Q: A methionine sits on a helix of this site, on an anti-sigma factor antagonist from Nonomuraea. What does such a surface want from a nanobody?

The target is: MELKVSTRSHAGQALVAIAGEIDLYTAPRLQSEFTRLLQDGPSRVVIDMSQVDFCDSTGMNVLLSALKRVRERGGQLEVAAPRPAVRKILQVTGLDSVFTVHEEVPEELLISEGS

The starting nanobody is: EVQLVESGGGVVQPGGSLRLSCAASGFTLDDGVLYWYRQAAGIERELIASIFDESIINYVDSVKGRFTISRDNSENTMYLQMNSLRAEDTGLYYCTALVFDGSGSGYGGLVLYWGQGTLVTVSS

Co-folded model of the target and the binder:
């Protein structure tokens, strides 16, 4: 399945919506998207994973690298709406203690388009 | 080859303190996410503390304020300082590391390695 990534920003916050599978074959593209996004320096990045069907350890490494880069600038990177398969990986790896995980995308990130 | 060796376990009275060590070889501490797990008899093991980089540290509520996770880069060693110990803290304590499999930069897989465990017994 192809990886789709869309990003929107408002007031120093970015919502990154990912769809598809994050694995060895798609991870380089996701890494490139984060590199480009983080050059702009958002203070908060929320990753909407509601459409992610699969994320292996390679995919988790991309997310960890992004977390480290955001935290080096004093920002925050958070995960929203992981499906059960991704939630299980976060649990078994212990990464649900490292990332802030939301059950759904925070409402403040959904409202900004109307202003 | 990644290797984790715990030490510092032992028998202590309630209210006492112990410091656990986890010596790592085959990687540097900066390269991974490090955890302490514990397992009491008849219970599944539980994650109690994590450290990623120097600034991303987490604890479960049952140990928060009593336990402190830390690392010493010059000794490539992670520590768990355990104060105000309770009978409920008795169990096997494992250090674990989520690291690259050694194949290269940020696109390699992550591998979860476990130490053998060190026993902590809190009894009067």
């Amino acid at each position: 399945m192809e990886l789709k990534v869309s990003t929107r920003s408002h007031a120093g916050q970015a919502l990154v919506a990912i769809a598809g599978e994050i694995d060895l074959y798609t991870a380089p593209r996701l890494q490139s998207e984060f590199t480009r996004l983080l050059q702009d320096g958002p203070s908060r990045v929320v990753i909407d994973m509601s459409q992610v069907d699969f994320c292996d350890s390679t995919g988790m490494n991309v997310l960890l690298s992004a977390l480290k880069r955001v935290r080096e600038r004093g920002g925050q990177l958070e995960v929203a709406a992981p499906r059960p398969a991704v939630r299980k990986i976060l649990q078994v790896t212990g990464l649900d203690s490292v990332f802030t995980v939301h059950e759904e995308v925070p409402e403040e990130l959904l409202i900004s388009e109307g202003s | 080859e990644v290797q984790l060796v715990e030490s510092g376990g032992g028998v202590v009275q309630p209210g006492g303190s112990l410091r656990l060590s986890c010596a790592a070889s085959g990687f540097t501490l900066d390269d991974g996410v490090l955890y302490w797990y514990r397992q009491a008899a008849g219970i599944e093991r539980e994650l109690i503390a994590s450290i990623f980089d120097e600034s991303i540290i987490n604890y479960v509520d049952s140990v928060k304020g009593r336990f402190t996770i830390s690392r010493d880069n010059s000794e490539n060693t992670m520590y768990l300082q355990m104060n105000s110990l309770r009978a409920e803290d008795t169990g096997l304590y494992y250090c674990t590391a989520l690291v690259f499999d050694g194949s290269g930069s940020g696109y390699g897989g992550l591998v979860l390695y476990w130490g053998q465990g060190t026993l902590v017994t809190v009894s009067s």

A: Besides that methionine, M60, the target offers hydrophobic L64 and L67, charged K68, R71 and E72, and a stretch from T93 to V98. All structures and binding outcomes here are computed predictions, not measurements. Numbering is sequential along each chain, with no antibody scheme. Each design is compared with its parent, the best so far.

Q: How would binding shift if the binder took on Y35D in CDR1?

A: It is predicted to weaken greatly. Y35 hydrogen-bonds to the target's T93 backbone and lies against G94 and V98. A short, charged aspartate probably cannot stand in, though no reliable pose emerges to confirm that.

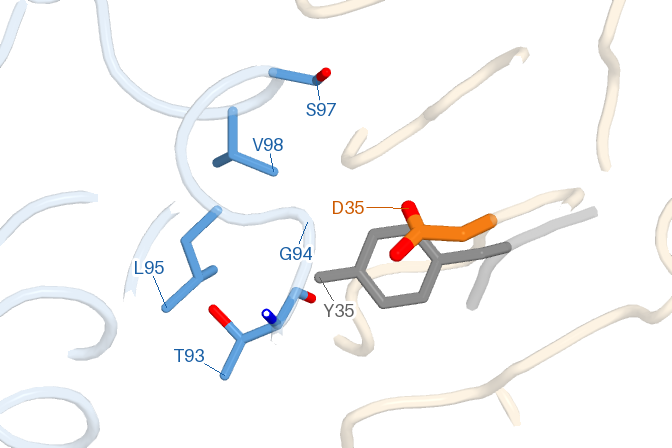
Y35D near target T93, G94 and V98, with the old side chain gray, the new one orange and target residues blue. Dashes in these pictures mark polar contacts in a single prediction; the text follows the consensus of the predictions, so the two can differ.

Q: Is F52Y in CDR2, with G106A and G108I in CDR3, better, worse or a tie?

A: Worse, by prediction. F52 rests against target L64, L67, K68 and V98, while the glycines graze N61 and T58. The variant's placement is uncertain, so a hydroxyl in a greasy patch and a stiffer loop both remain possible causes.

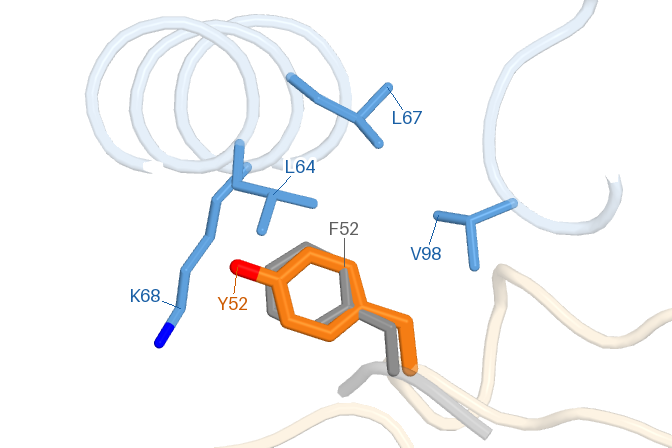
F52Y near target L64, L67, K68 and V98.

Q: Does F100L in CDR3 improve recognition of the target?

A: Yes, predicted recognition improves, and this becomes the parent. Phenylalanine presses against the target's polar N61, which leucine only brushes. A smaller side chain may fit more easily, but the contacts alone do not explain the gain.

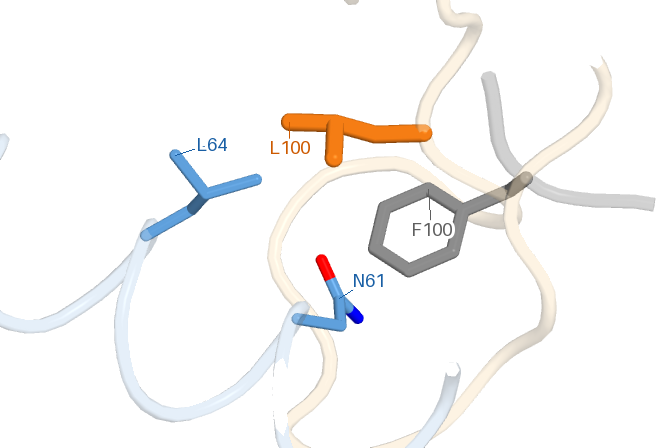
F100L near target N61 and L64.

Q: What would you expect S50G and N58D in CDR2 to do to binding strength?

A: Probably weaken it sharply, as modelled. S50 hydrogen-bonds to target S97, and N58 to that residue's backbone. Neither replacement has a side-chain donor, which may matter, although the new complex cannot be placed reliably.

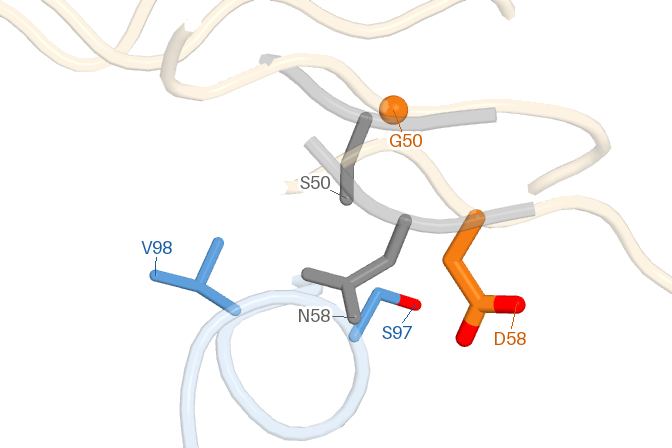
N58D and S50G near target S97 and V98.

Q: Is I56W in CDR2 a gain, a loss or neutral?

A: A predicted loss. Isoleucine lies against target L67 and R71. Tryptophan keeps R71 but trades L67 for V98, bonding to its backbone. Binder D53 gains a salt bridge to R71, yet framework L47 leaves target S97, suggesting that the bulky ring shifts the fit.

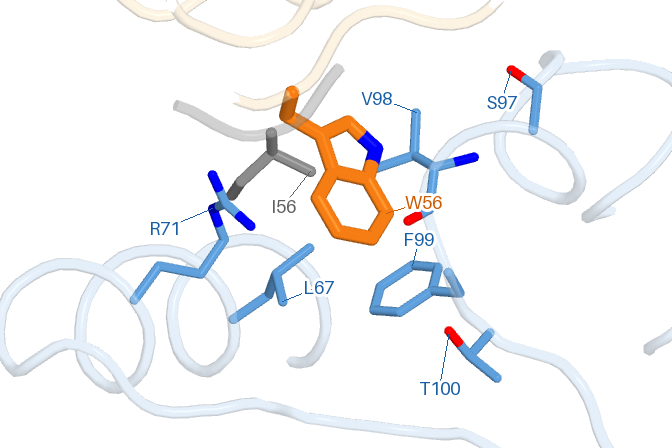
I56W near target L67, R71 and V98.

Q: How would binding shift with S50M and I56E?

A: It is expected to weaken greatly, with no dependable pose. Methionine lacks the hydroxyl that bonds to target S97, and glutamate brings charge to a position beside hydrophobic L67. Either could be responsible.

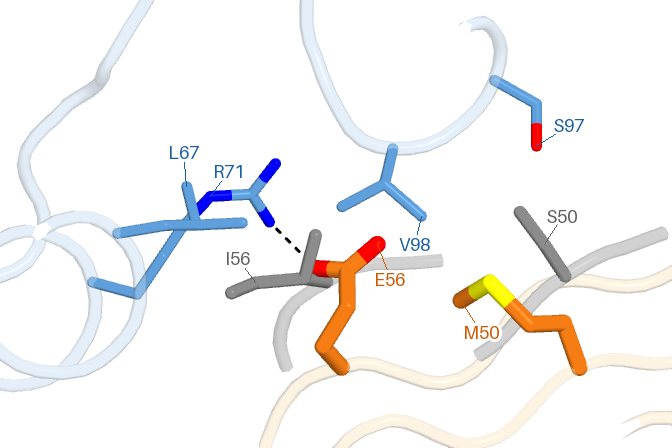
I56E and S50M near target L67, R71, S97 and V98.

Q: Better, worse or a tie for G108N with L110I in CDR3?

A: Predicted better, and both are carried forward. Where glycine only skims the target, N108 meets F54, D56 and I89 and hydrogen-bonds to the backbones of C55 and S57. I110 keeps leucine's contact with target M60 and adds S57 and T93. The loop seems better seated, though the credit cannot be divided.

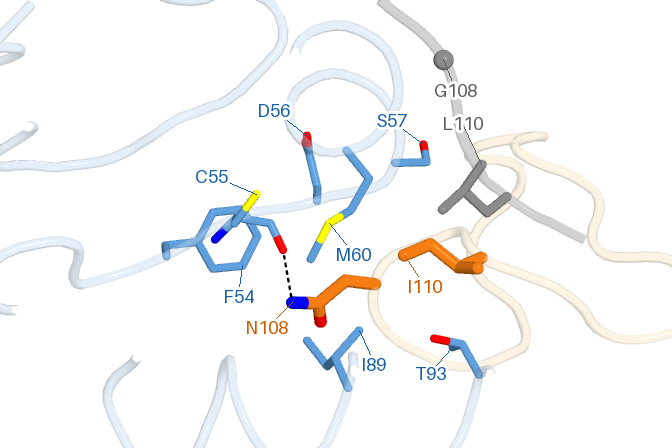
L110I and G108N near target F54, D56, S57 and M60, with the old binder laid onto the new pose.

Q: Do I56V, G102P and I110F improve recognition?

A: Yes, modelled recognition improves, making this the parent. F110 adds target D56 and I89 to S57, M60 and T93, as suits a broad ring. V56 keeps target L67 and R71 and adds K68. P102 touches the target only lightly but may stiffen CDR3. Any of them could contribute.

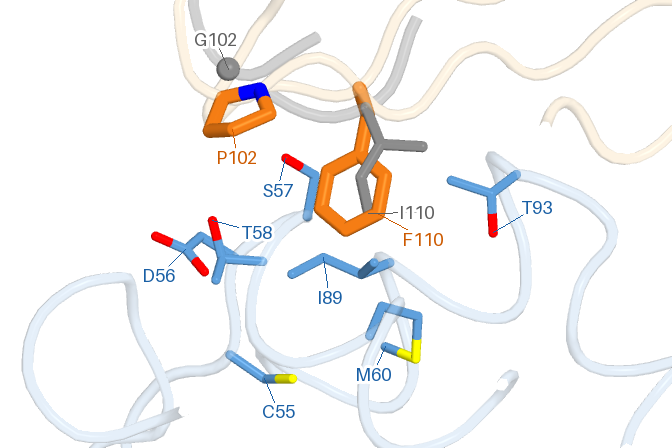
I110F and G102P near target D56, S57, M60, I89 and T93.

Q: What should F52L with F110I do to binding strength?

A: Weaken it severely, by prediction. Binder position 52 slips from target L64 to K68, and I110 retains only target S57. Binder Y35 also loses a bond to the L95 backbone, and D53 its salt bridge to K68. Removing both rings apparently loosens the wider interface.

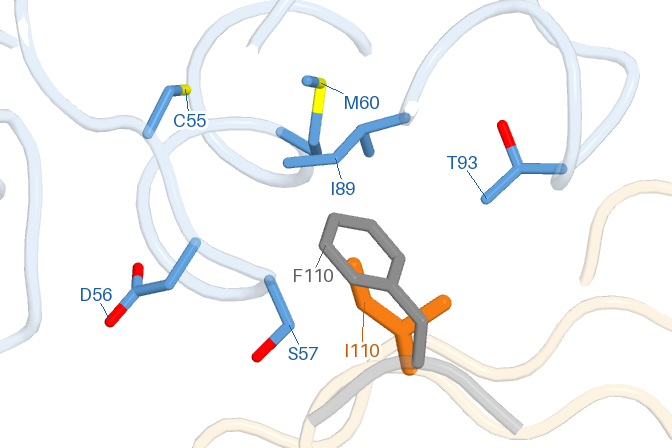
F110I near target S57, M60, I89 and T93.

Q: Gain, loss or neutral for S55D, Y107L and F110I?

A: A large predicted loss. In CDR2, S55 lies against target R71 and E72, so aspartate puts negative charge beside negative charge. L107 picks up target I89 where tyrosine has no steady partner, but I110 again holds only S57. Repulsion and lost packing are both plausible causes.

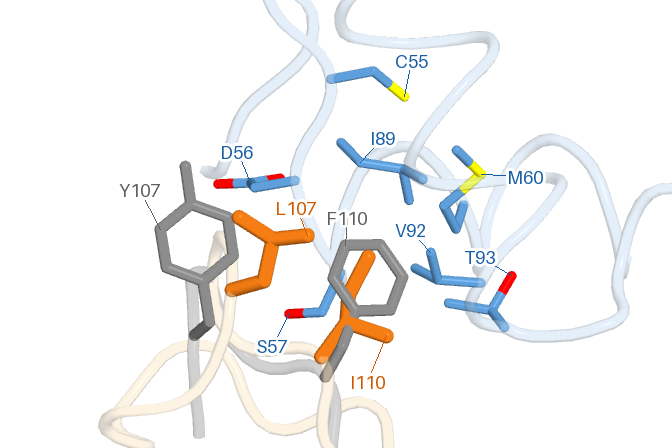
F110I and Y107L near target S57, M60, I89 and V92.

Q: How would binding shift with D30E and F110I?

A: It is predicted to fall steeply. CDR1 position 30 has no lasting target contact with either acid, while I110 gives up target D56, M60, I89 and T93. That makes the missing ring the likelier cause, without isolating it.

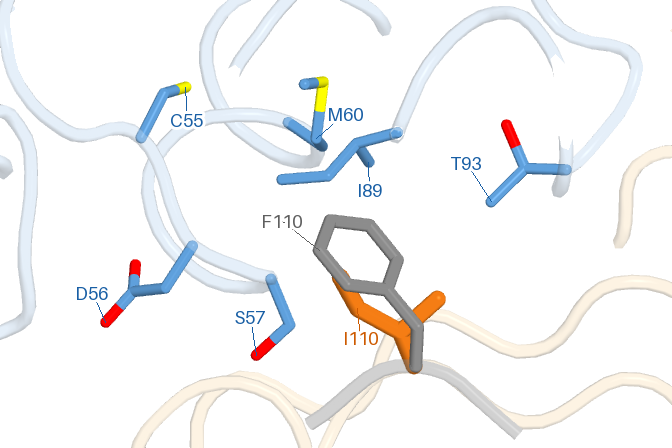
F110I near target D56, S57, M60 and I89.

Q: How would you tag Y107L alone: better, worse or tie?

A: A predicted tie, so the parent stays. Neither side chain holds steadily to the target, suggesting that this CDR3 position contributes little here.

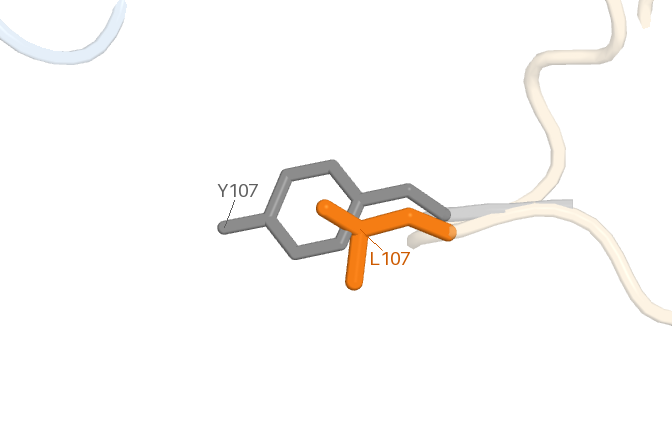
Y107L, with no target residue close enough to draw.

Q: Does Y35T improve recognition?

A: No, predicted recognition becomes far worse. Tyrosine hydrogen-bonds to the backbones of target T93 and L95 and covers G94. Threonine makes no stable contact, presumably because it is too short, and nothing appears to compensate.

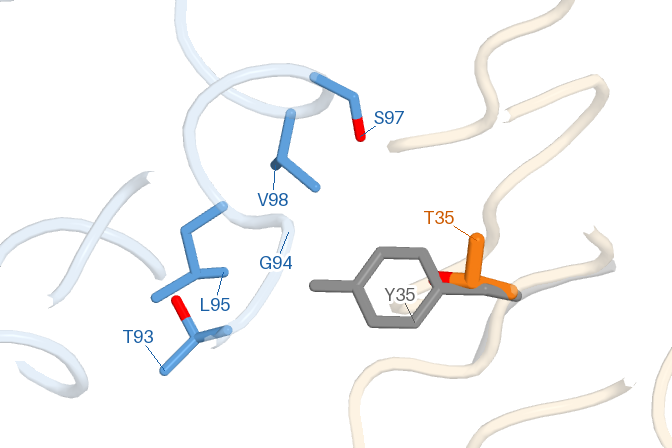
Y35T near target T93, G94 and L95.

Q: What would you expect from Y35A, L98T and F110I together?

A: Essentially no change in predicted binding, so the parent stays. A35 loses tyrosine's backbone bonds, but T98 in CDR3 keeps leucine's contacts with target T93 and L95 and adds a bond to the T93 backbone. I110 here reaches target S57, M60, T93 and L95, and binder S50 bonds to the S97 backbone. This rearrangement may offset the loss of both rings.

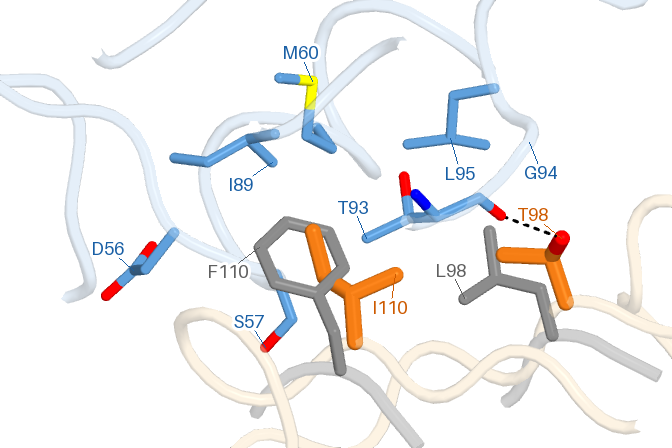
F110I and L98T near target S57, M60, T93 and L95.

Q: Is S55Q with N58L a gain, a loss or neutral?

A: A large computed loss. Q55 swaps serine's packing against target R71 and E72 for a bond from its own backbone to R71. L58 settles on target S97, which asparagine now only grazes. Binder Y35 loses its T93 packing and L95 bond, so the cost may be indirect.

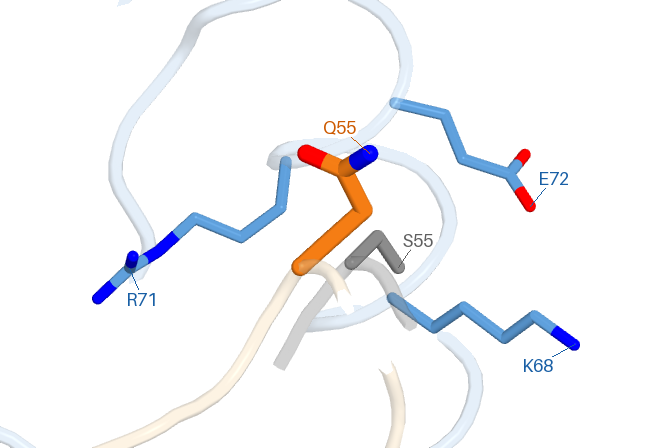
S55Q near target K68, R71 and E72.

Q: How would binding shift with V56W, I57Q and L100H?

A: It is expected to weaken greatly, and no trustworthy pose emerges. In the parent, V56 fits against target L67, K68 and R71, I57 brushes R71, and L100 spans S57, M60, N61 and L64. Tryptophan's bulk or histidine's polarity could disturb those patches.

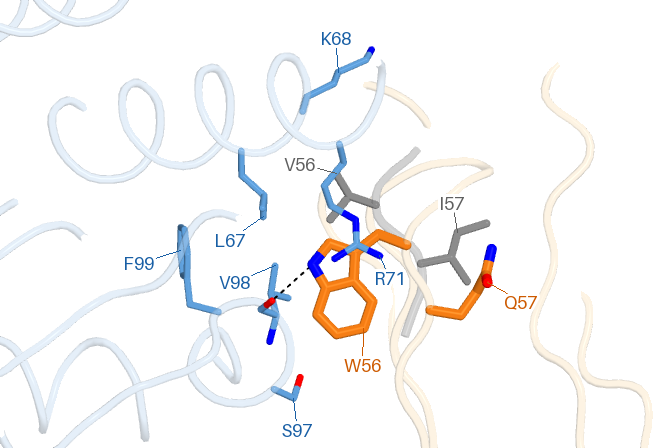
V56W and I57Q near target L67, K68, R71 and V98.

Q: Better, worse or a tie for D53G with L100F?

A: Predicted worse. Glycine removes CDR2's salt bridge to target K68, though also a like charge near E72. F100 keeps target S57 and N61 but loses M60 and L64. That agrees with the earlier preference for leucine, but either mutation could contribute.

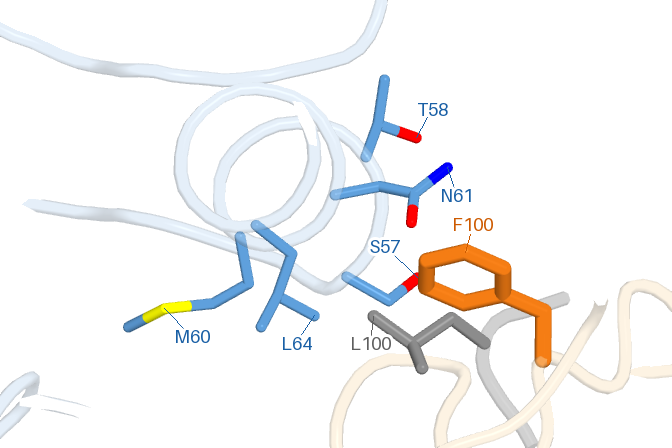
L100F near target S57, M60, N61 and L64.

Q: Do N58Q and N108K improve recognition?

A: No, modelled recognition is about the same, and neither is kept. Q58, like asparagine, skims target R71, S97 and V98. K108 loses target F54, D56 and S57, while binder D101 gains a backbone bond to S57 and Y107 meets I89. The loop may have alternative ways to sit.

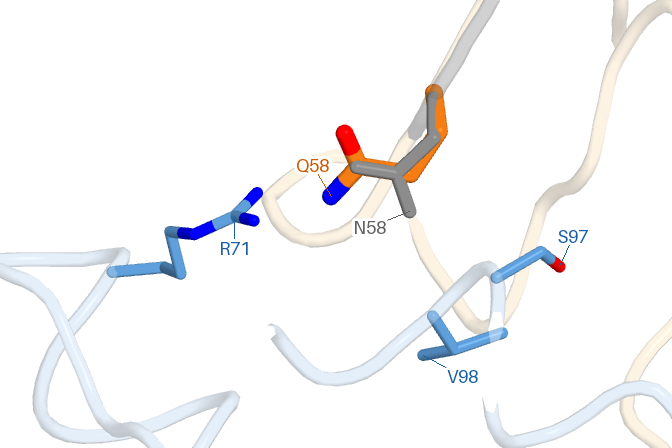
N58Q near target R71, S97 and V98.

Q: Gain, loss or neutral for S50I, N58L and P102E?

A: A large predicted loss. I50 and L58 turn light contacts into packing around target S97 and V98, while E102 loses proline's faint touch on S57 and T58. Binder Y35 loses its T93 packing and L95 bond, and L47 leaves S97. The added hydrophobic bulk may displace more useful contacts.

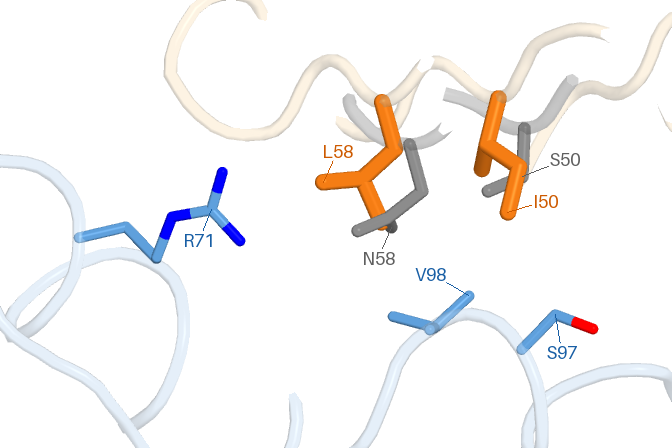
N58L and S50I near target R71, S97 and V98.

Q: Which design is best overall?

A: The one carrying I56V, F100L, G102P, G108N and L110F relative to the start. It is predicted to bind far better, with a confidently modelled interface.

Its sequence is: EVQLVESGGGVVQPGGSLRLSCAASGFTLDDGVLYWYRQAAGIERELIASIFDESVINYVDSVKGRFTISRDNSENTMYLQMNSLRAEDTGLYYCTALVLDPSGSGYNGFVLYWGQGTLVTVSS

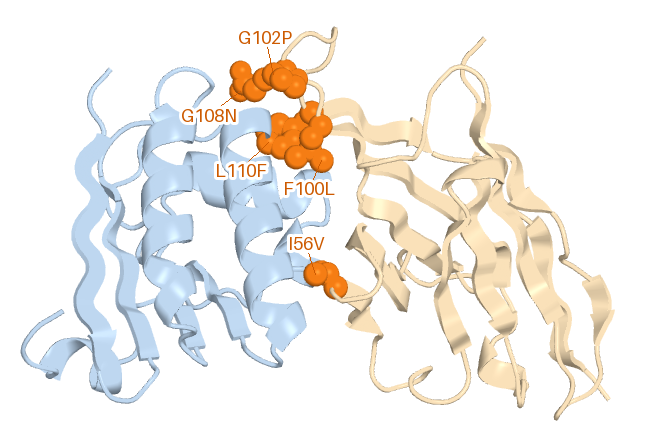
The whole final complex, with the target pale blue, the binder pale orange and side chains that differ from the start as orange spheres.

Q: So what does this target want from a binder?

A: The predictions favor hydrophobic CDR3 side chains around target M60: leucine at binder position 100 and phenylalanine at 110. They also favor a hydrogen bond to the target's T93 backbone, supplied by Y35 with L98 packing alongside. The design combining A35, T98 and I110 ties, so those rings are not the only solution. Binder N108 contacts target F54, D56 and S57 but appears replaceable, as does Y107.

In CDR2, they favor F52 against target L64, D53 paired with K68, and a compact aliphatic residue at 56 against L67 and R71. They disfavor tryptophan at 56 and shortening Y35 without compensation. On less direct evidence, from combined mutations, they also argue against adding an acid at binder position 55, beside target E72, or larger hydrophobic side chains at binder positions 50 and 58.